# Tuning a helical minibinder against a Rothia ATP-binding protein

The starting design was a 77-residue helical minibinder, modelled against an ATP-binding protein from Rothia, or possibly one domain of it.

Target sequence: MEIKIGIRHISREVTLETKESVETIRTKVADAITNGSLLEITDDKGATTLVPGEQIGYVELGSEEKRRVGFGVGA

Starting binder: SPATERAFNLFMGAVRYFRENVKSEPEAALQFANDNIREAQKVVKNTKKPKDKKEVEELLKNFEKLLKKWEKEAAAQ

Folding the sequences together gives this model.
Amino acid sequence: MEIKIGIRHISREVTLETKESVETIRTKVADAITNGSLLEITDDKGATTLVPGEQIGYVELGSEEKRRVGFGVGA
Amino acid sequence: SPATERAFNLFMGAVRYFRENVKSEPEAALQFANDNIREAQKVVKNTKKPKDKKEVEELLKNFEKLLKKWEKEAAAQ
């Protein structure tokens, strides 16, 4: 699943690929923002990204029913 | 689920709007959040599958908790 995170006050967007479920990610994001805690996401290569919940401007998740690898390979 | 996705988008829309507008228009920022909470409550009411309903209810609880923090933050502006 692809995740895009907008950081407050800067134009940089963090993009991640994760094997974590969409339900887990929604819970983590909502909890981090609500409590002002660190959002911790492990990508599909095992790397960890930490984002302070107070610095999250927006989060965009891939649709749970939209999973297309559409860059010229449609199988 | 589509219901959980919609509730999440209502939550994130309120976060984006509040964080962009609380300094300049704190009352409008709170009103937008309250409007989105009302829409999220409708999503809970209209969600019939118990598993999906529980997920949307938990998200709504987070949203309401955040609103209380935002009320204090807006008052400090």
């Amino acid at each position: 699943m692809e995740i895009k995170i907008g950081i407050r006050h800067i134009s940089r967007e963090v993009t991640l690929e994760t094997k974590e479920s969409v339900e887990t990610i929604r819970t983590k994001v909502a909890d981090a923002i609500t409590n002002g805690s660190l959002l911790e996401i492990t990508d599909d290569k095992g790397a960890t990204t930490l984002v302070p919940g107070e610095q999250i401007g927006y989060v965009e998740l891939g649709s749970e029913e939209k999973r297309r690898v559409g860059f010229g390979v449609g199988a | 689920s589509p219901a959980t996705e919609r509730a999440f988008n209502l939550f994130m829309g309120a976060v984006r709007y509040f964080r962009e507008n609380v300094k300049s228009e704190p009352e409008a920022a709170l009103q937008f959040a309250n409007d989105n909470i009302r829409e999220a409550q409708k999503v809970v009411k209209n969600t019939k599958k118990p598993k999906d309903k529980k997920e949307v209810e938990e998200l709504l609880k987070n949203f309401e908790k955040l609103l209380k923090k935002w009320e204090k933050e807006a008052a400090a502006q």

The binder sat on the target through its first and third helices. On helix 1, F8, F11, M12 and V15 covered a largely hydrophobic patch around target V29, A30 and I33, while R19 reached the target backbone at G53 and I56. On helix 3, N62, K65, L66 and K69 gathered around target D31, T34 and N35.

All structures and binding outcomes here were computed, and none was measured. Each step made changes to the incumbent, the best design up to that point.

## The face of helix 1

Step 1 combined V15->W and L59->V. V15 had rested against target I33, and L59 had grazed target A30. With these changes, the binder was expected to bind far less tightly, so the starting design remained the incumbent. W15 kept I33, reached target E54 and hydrogen-bonded to the backbone of target I56, while the binder's V59 made no lasting contact. Binder R19 lost its hydrogen bond to target G53, suggesting that the bulky indole disturbed its neighbour.

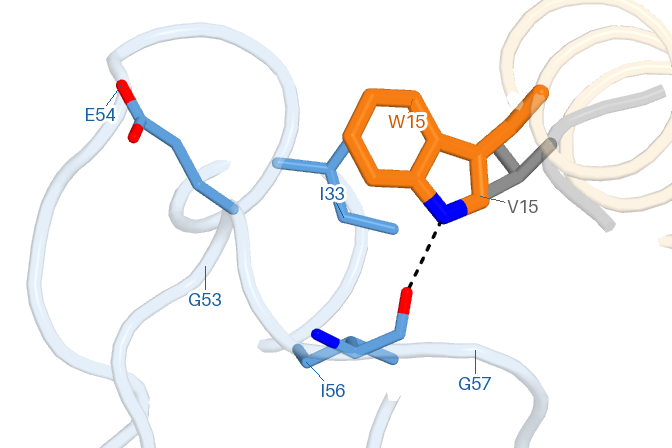
V15->W near target I33, E54 and I56, with the old side chain gray, the new one orange and target residues blue. Here and below, any dashes link polar atoms that lie close in one sampled model; a bond that most other predictions lack is treated as absent in the text.

Step 2 tried M12->Y and R19->Q. M12 had touched target I33, Y58 and V59. R19 had formed a salt bridge with target E54 alongside its backbone hydrogen bonds, despite lying near the like-charged target R8. This variant was predicted to bind much more weakly than the incumbent. It could not be placed reliably on the target, leaving its contacts unknown. A rigid ring may have fitted poorly where flexible methionine had lain.

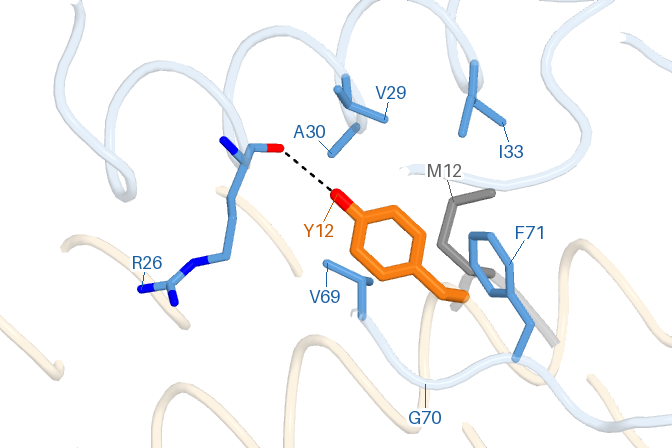
M12->Y with target R26, V29, A30 and I33.

Step 3 put leucine at two positions, F8->L and R19->L. F8 had nestled against target R26, V29 and L61, and R19 had held the G53 and I56 backbone. Predicted affinity fell sharply, and no dependable binding arrangement emerged. Leucine offers less surface than phenylalanine and none of arginine's side-chain hydrogen bonds, so both ends of the face had probably weakened.

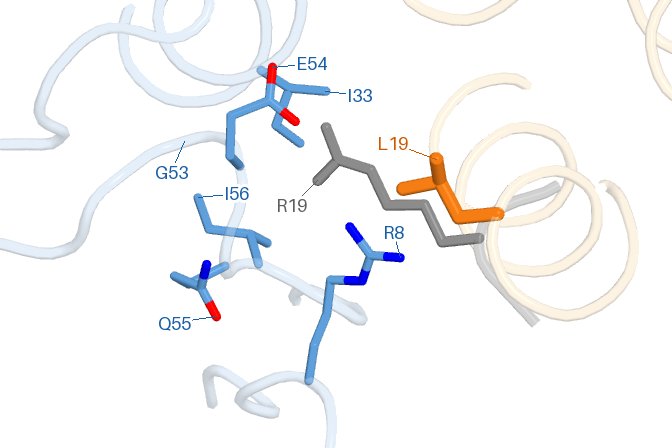
R19->L, overlaid on the incumbent's pose, near target R8, G53, E54 and I56.

## Where both helices meet the target

Step 4 paired R16->V, at a residue lying against target Y58, with L66->F, at one touching target T34. The modelled effect was a large loss of binding, with the binder's position left uncertain. Valine is short and favors helices less than arginine does, while phenylalanine needs more room than leucine. Either could have been responsible.

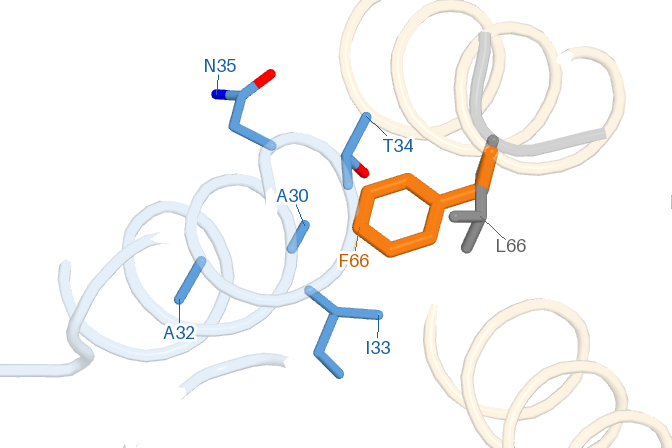
L66->F, overlaid on the incumbent's pose, beside target I33, T34 and N35.

Step 5 made M12->F and R19->I, replacing the methionine on target I33, Y58 and V59 and the arginine paired with target E54. Predicted binding went far down, again without a trustworthy pose. Both aromatic replacements of M12 had now fared badly, but each came with the loss of R19, so a size limit at position 12 remained conjecture.

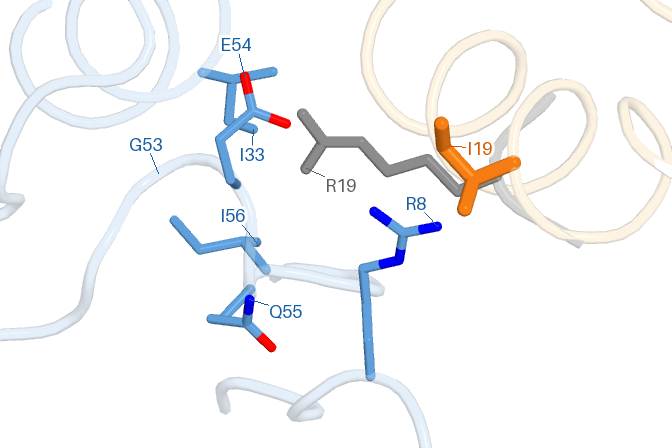
R19->I, overlaid on the incumbent's pose, near target R8, G53, E54 and I56.

Step 6 introduced N62->D and L66->N. Both original residues had touched target T34, and N62 had hydrogen-bonded to target D31. The binder was expected to bind less tightly with this pair. N66 gained a hydrogen bond to T34, but D62 lost the bond to D31 and set a negative charge beside it. Repulsion between the carboxylates was a plausible cause, and binder K65 also let go of target N35.

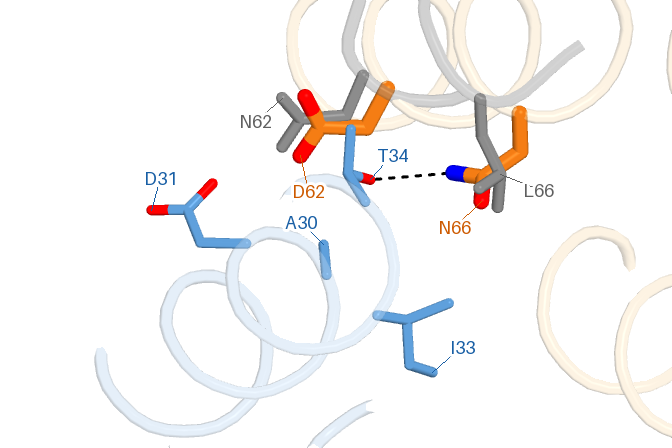
N62->D and L66->N with target A30, D31, I33 and T34.

Step 7 combined S1->A and F11->I. S1 had only brushed target R26, whereas F11 had covered target A30 and I33. The computed binding was weaker than the incumbent's. A1 brushed R26 just as serine had, but I11 had no persistent target contact. The shorter, branched side chain probably could not span the gap that the ring had filled.

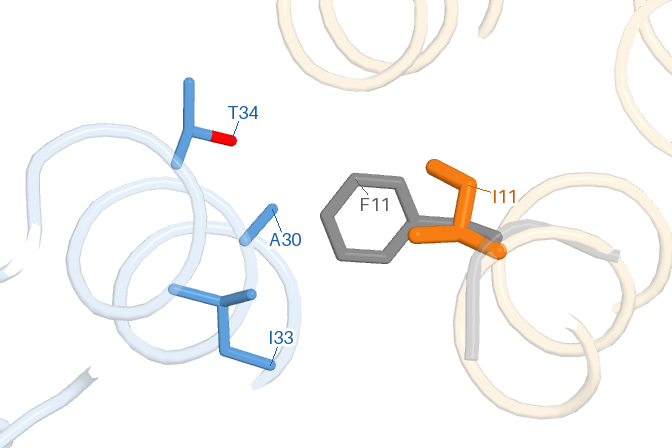
F11->I opposite target A30, I33 and T34.

Step 8 tried E55->H and L66->Q. E55 had sat near the like-charged target E23, and L66 against target T34. Predicted affinity decreased greatly, and the model settled on no convincing pose. Any relief of charge repulsion was apparently insufficient, though there were no contacts to show which change did the harm.

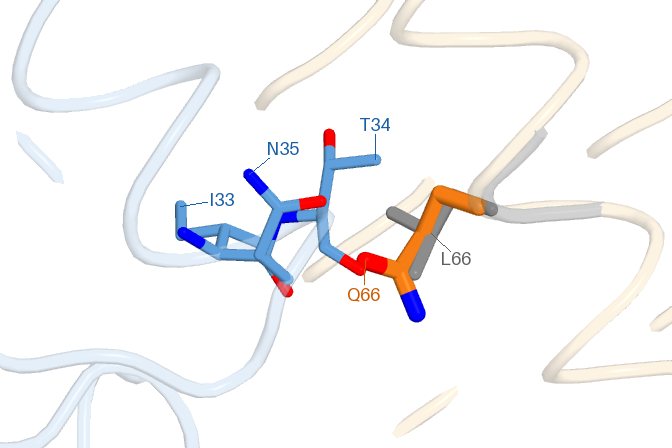
L66->Q, overlaid on the incumbent's pose, beside target I33, T34 and N35.

## The hydrophobic patch and its rim

Step 9 joined F11->I to R16->Y, altering the ring on target A30 and I33 and the arginine on target Y58. Together they were predicted to reduce binding severely. I11 again failed to engage, Y16 only skimmed target G57 and Y58, and binder N62 and L66 lost their packing against target T34. The drop exceeded that of step 7, hinting that losing R16 carried its own cost.

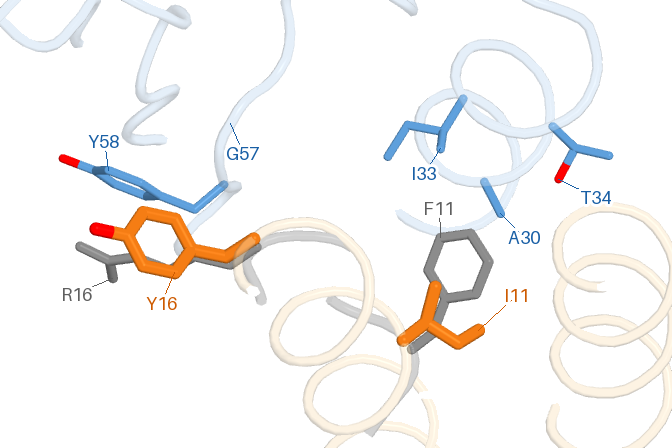
R16->Y and F11->I with target A30, I33, G57 and Y58.

Step 10 made F8->D and L66->Y, where F8 had contacted target R26, V29 and L61 and L66 had contacted target T34. Modelled binding dropped steeply, and the complex had no reliable arrangement. Aspartate could in principle pair with R26, but it would leave the nonpolar surface uncovered, probably a poor trade.

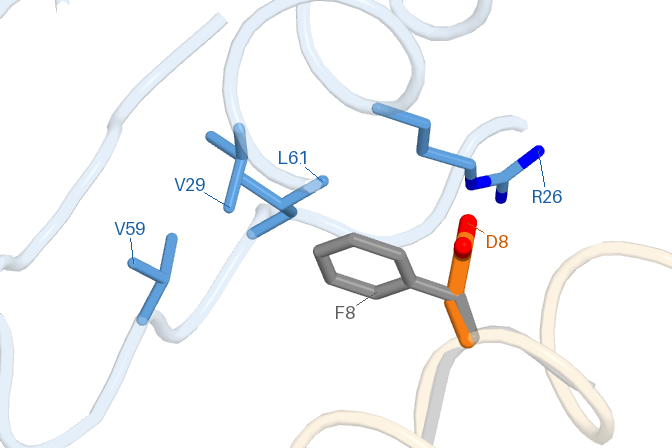
F8->D, overlaid on the incumbent's pose, among target R26, V29, V59 and L61.

Step 11 tested F11->L and R16->N, again at the residues touching target A30, I33 and Y58. With these, the binder was expected to bind far less tightly. L11 kept A30 but missed I33, and N16 no longer engaged the target. Both positions seemed to need more reach than these replacements offered.

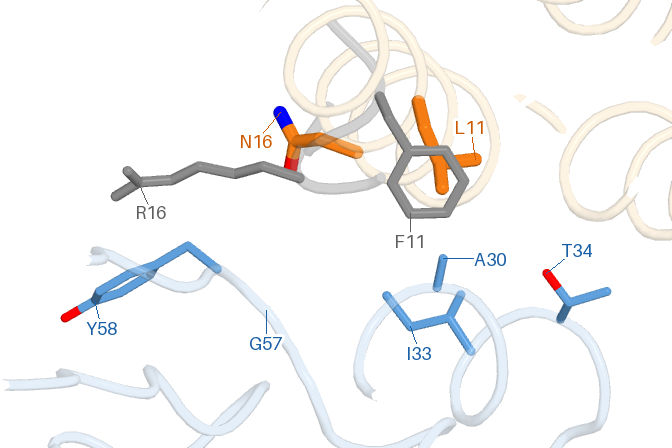
F11->L and R16->N with target A30, I33, G57 and Y58.

## The polar contacts near target I56 and D31

Step 12 combined R19->Q and N62->H. R19 had bonded to target G53, E54 and I56, while N62 had bonded to target D31 and touched T34. The variant was predicted to bind more weakly than the incumbent. H62 preserved the hydrogen bond to D31 and added packing against target A30 and D31. Q19 still touched target R8 and bonded to the I56 backbone, but lost G53 and the salt bridge, which likely explained the decline.

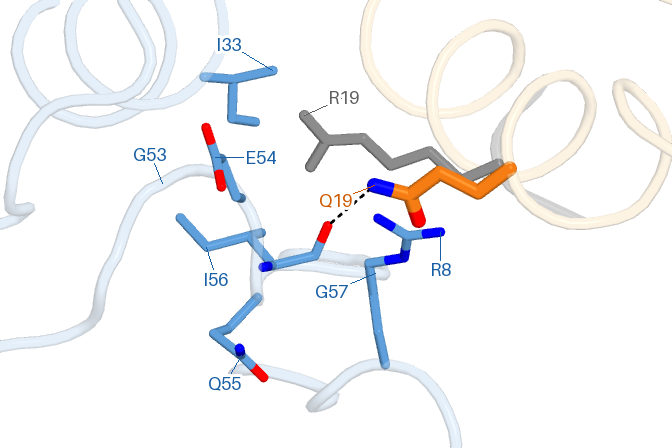
R19->Q near target R8, G53, E54 and I56.

Step 13 paired N62->H with R19->M, replacing the same two hydrogen-bonding residues. Predicted affinity again decreased relative to the incumbent. H62 held target D31 and added a backbone hydrogen bond to T34. M19 lay against target R8 and G57 but made none of arginine's polar contacts. Length alone apparently could not substitute for a charged, hydrogen-bonding tip.

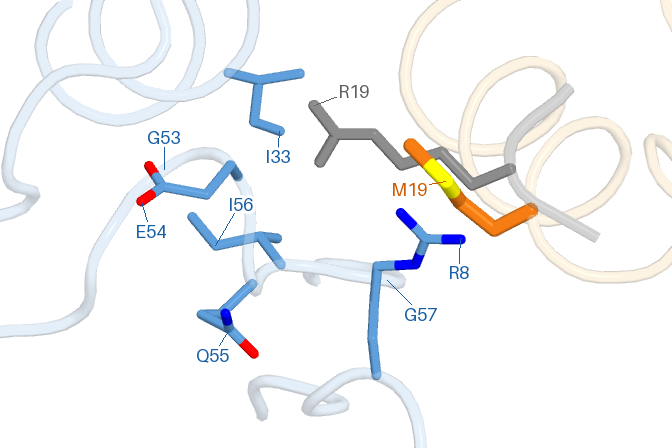
R19->M near target R8, E54, I56 and G57.

## The periphery and the region around target R26

Step 14 made Y17->F on helix 1 and K42->Q on helix 2. Neither original residue had a lasting target contact. The pair was predicted to improve binding, and this variant became the incumbent. F17 and Q42 also stayed clear of the target, but binder T4 switched from packing against target R26 to hydrogen-bonding with it, and binder E55 gained a salt bridge to R26. The effect was presumably indirect, perhaps through how the helices settled together, and could not be assigned to either change.

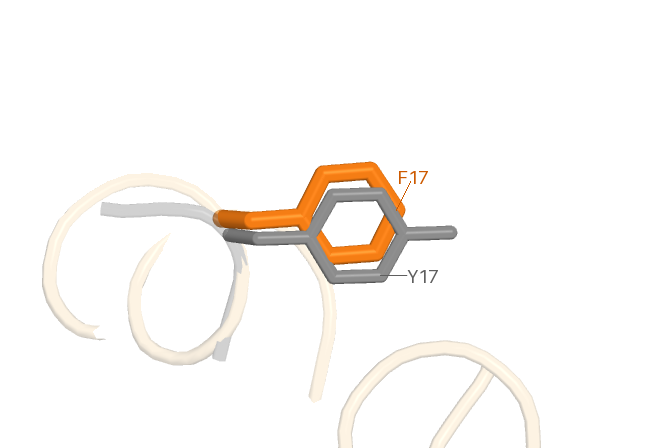
Y17->F, with no target residue near enough to be drawn.

Step 15, built on the design carrying F17 and Q42, tried T4->I and F8->T. T4 had hydrogen-bonded to target R26, and F8 had lain against R26, V29 and L61. Computed binding went far down. I4 rested against R26, but T8 only grazed target R26 and G70. The binder shifted, with M12 and R16 losing target Y58, which suggested that the ring at position 8 had helped seat the whole helix.

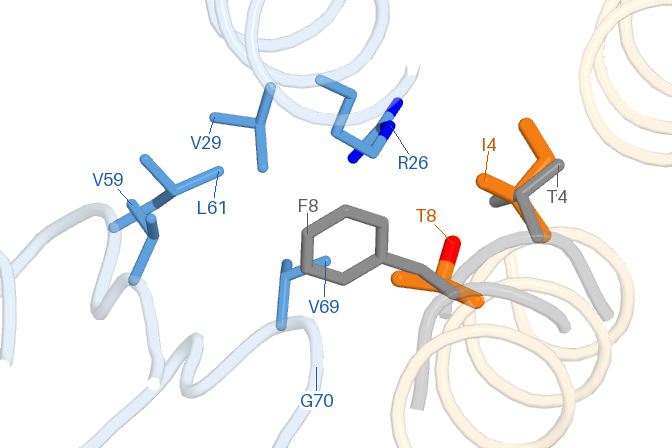
F8->T and T4->I with target R26, V29, L61 and G70.

Step 16 combined the reversion F17->Y with E55->L. F17 had no steady target partner, while E55 had bridged to target R26 near E23. The binder was now expected to bind less tightly than the incumbent. Y17 stayed off the target, and L55 touched E23 but could not form the salt bridge. Binder S1 and T4 gained hydrogen bonds to E23, while F8, M12 and R16 each lost a contact. The missing bridge, the reversion or both may have been responsible.

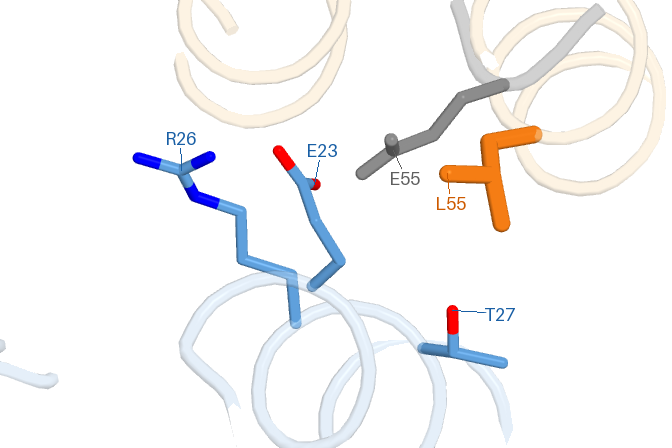
E55->L beside target E23, R26 and T27.

Step 17 introduced A3->P and T4->G at the start of helix 1. A3 had no regular target contact, and T4 had hydrogen-bonded to target R26. This variant was predicted to bind more tightly and became the incumbent, retaining F17 and Q42. P3 stayed off the target, and G4 only brushed R26. Binder N62 gained packing against target A30 and D31 and a backbone hydrogen bond to T34, while F8 lost target L61 and M12 lost target Y58 and V59. Proline is often tolerated in a helix's first turn, and the pair may have let the binder reseat, but these mixed contact changes did not clearly explain the gain.

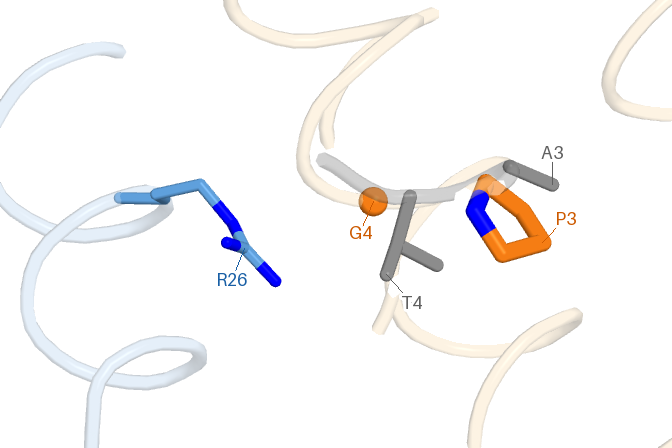
T4->G and A3->P near target R26.

Step 18 made S1->P and F8->H. S1 had lightly contacted target E23 and R26, and F8 had by then settled against target R26, V29 and V59. Predicted affinity decreased sharply, with no credible pose, and the incumbent stayed. Histidine is smaller and more polar than phenylalanine, so a ring alone was probably not enough, although the proline could have contributed.

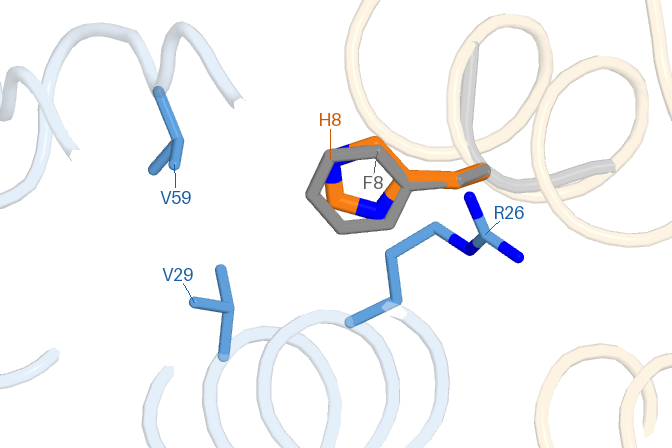
F8->H, overlaid on the incumbent's pose, with target R26, V29 and V59.

## The interface as a whole

The best design overall came from step 17 and carried A3->P, T4->G, Y17->F and K42->Q. It was predicted to bind more tightly than the start, with a confidently modelled interface.

Final binder: SPPGERAFNLFMGAVRFFRENVKSEPEAALQFANDNIREAQQVVKNTKKPKDKKEVEELLKNFEKLLKKWEKEAAAQ

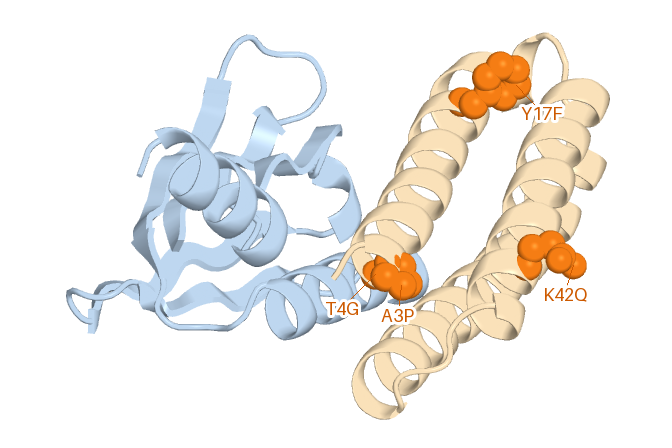
The final complex, with the target pale blue, the binder pale orange and the side chains that differ from the start as orange spheres.

Because every step changed two residues, the preferences at single positions remained inferences. On helix 1, the predictions favored large nonpolar rings at F8, against target R26, V29 and V59, and at F11, over target A30 and I33. They favored flexible M12 and compact V15 beside target I33, and arginine at 19 to hydrogen-bond with the backbone of target G53 and I56. Every variant replacing R16 also fared much worse, although it was not among the final contacts.

On helix 3, they favored acidic E55 for target R26, a neutral hydrogen-bonding residue such as N62 for target D31, leucine at 66 against target T34, and the unchanged K65 and K69 bonding to target N35 and the T34 backbone. Binder K51, E58 and L59 completed the interface along target E23 and T27.

The predictions argued against shrinking either phenylalanine, adding aromatic bulk at 12, 15 or 66, making position 66 polar, removing the charged tip of R19, or placing an acid beside target D31. They favored keeping the central contacts' side chains and making adjustments at the edge of the interface or outside it.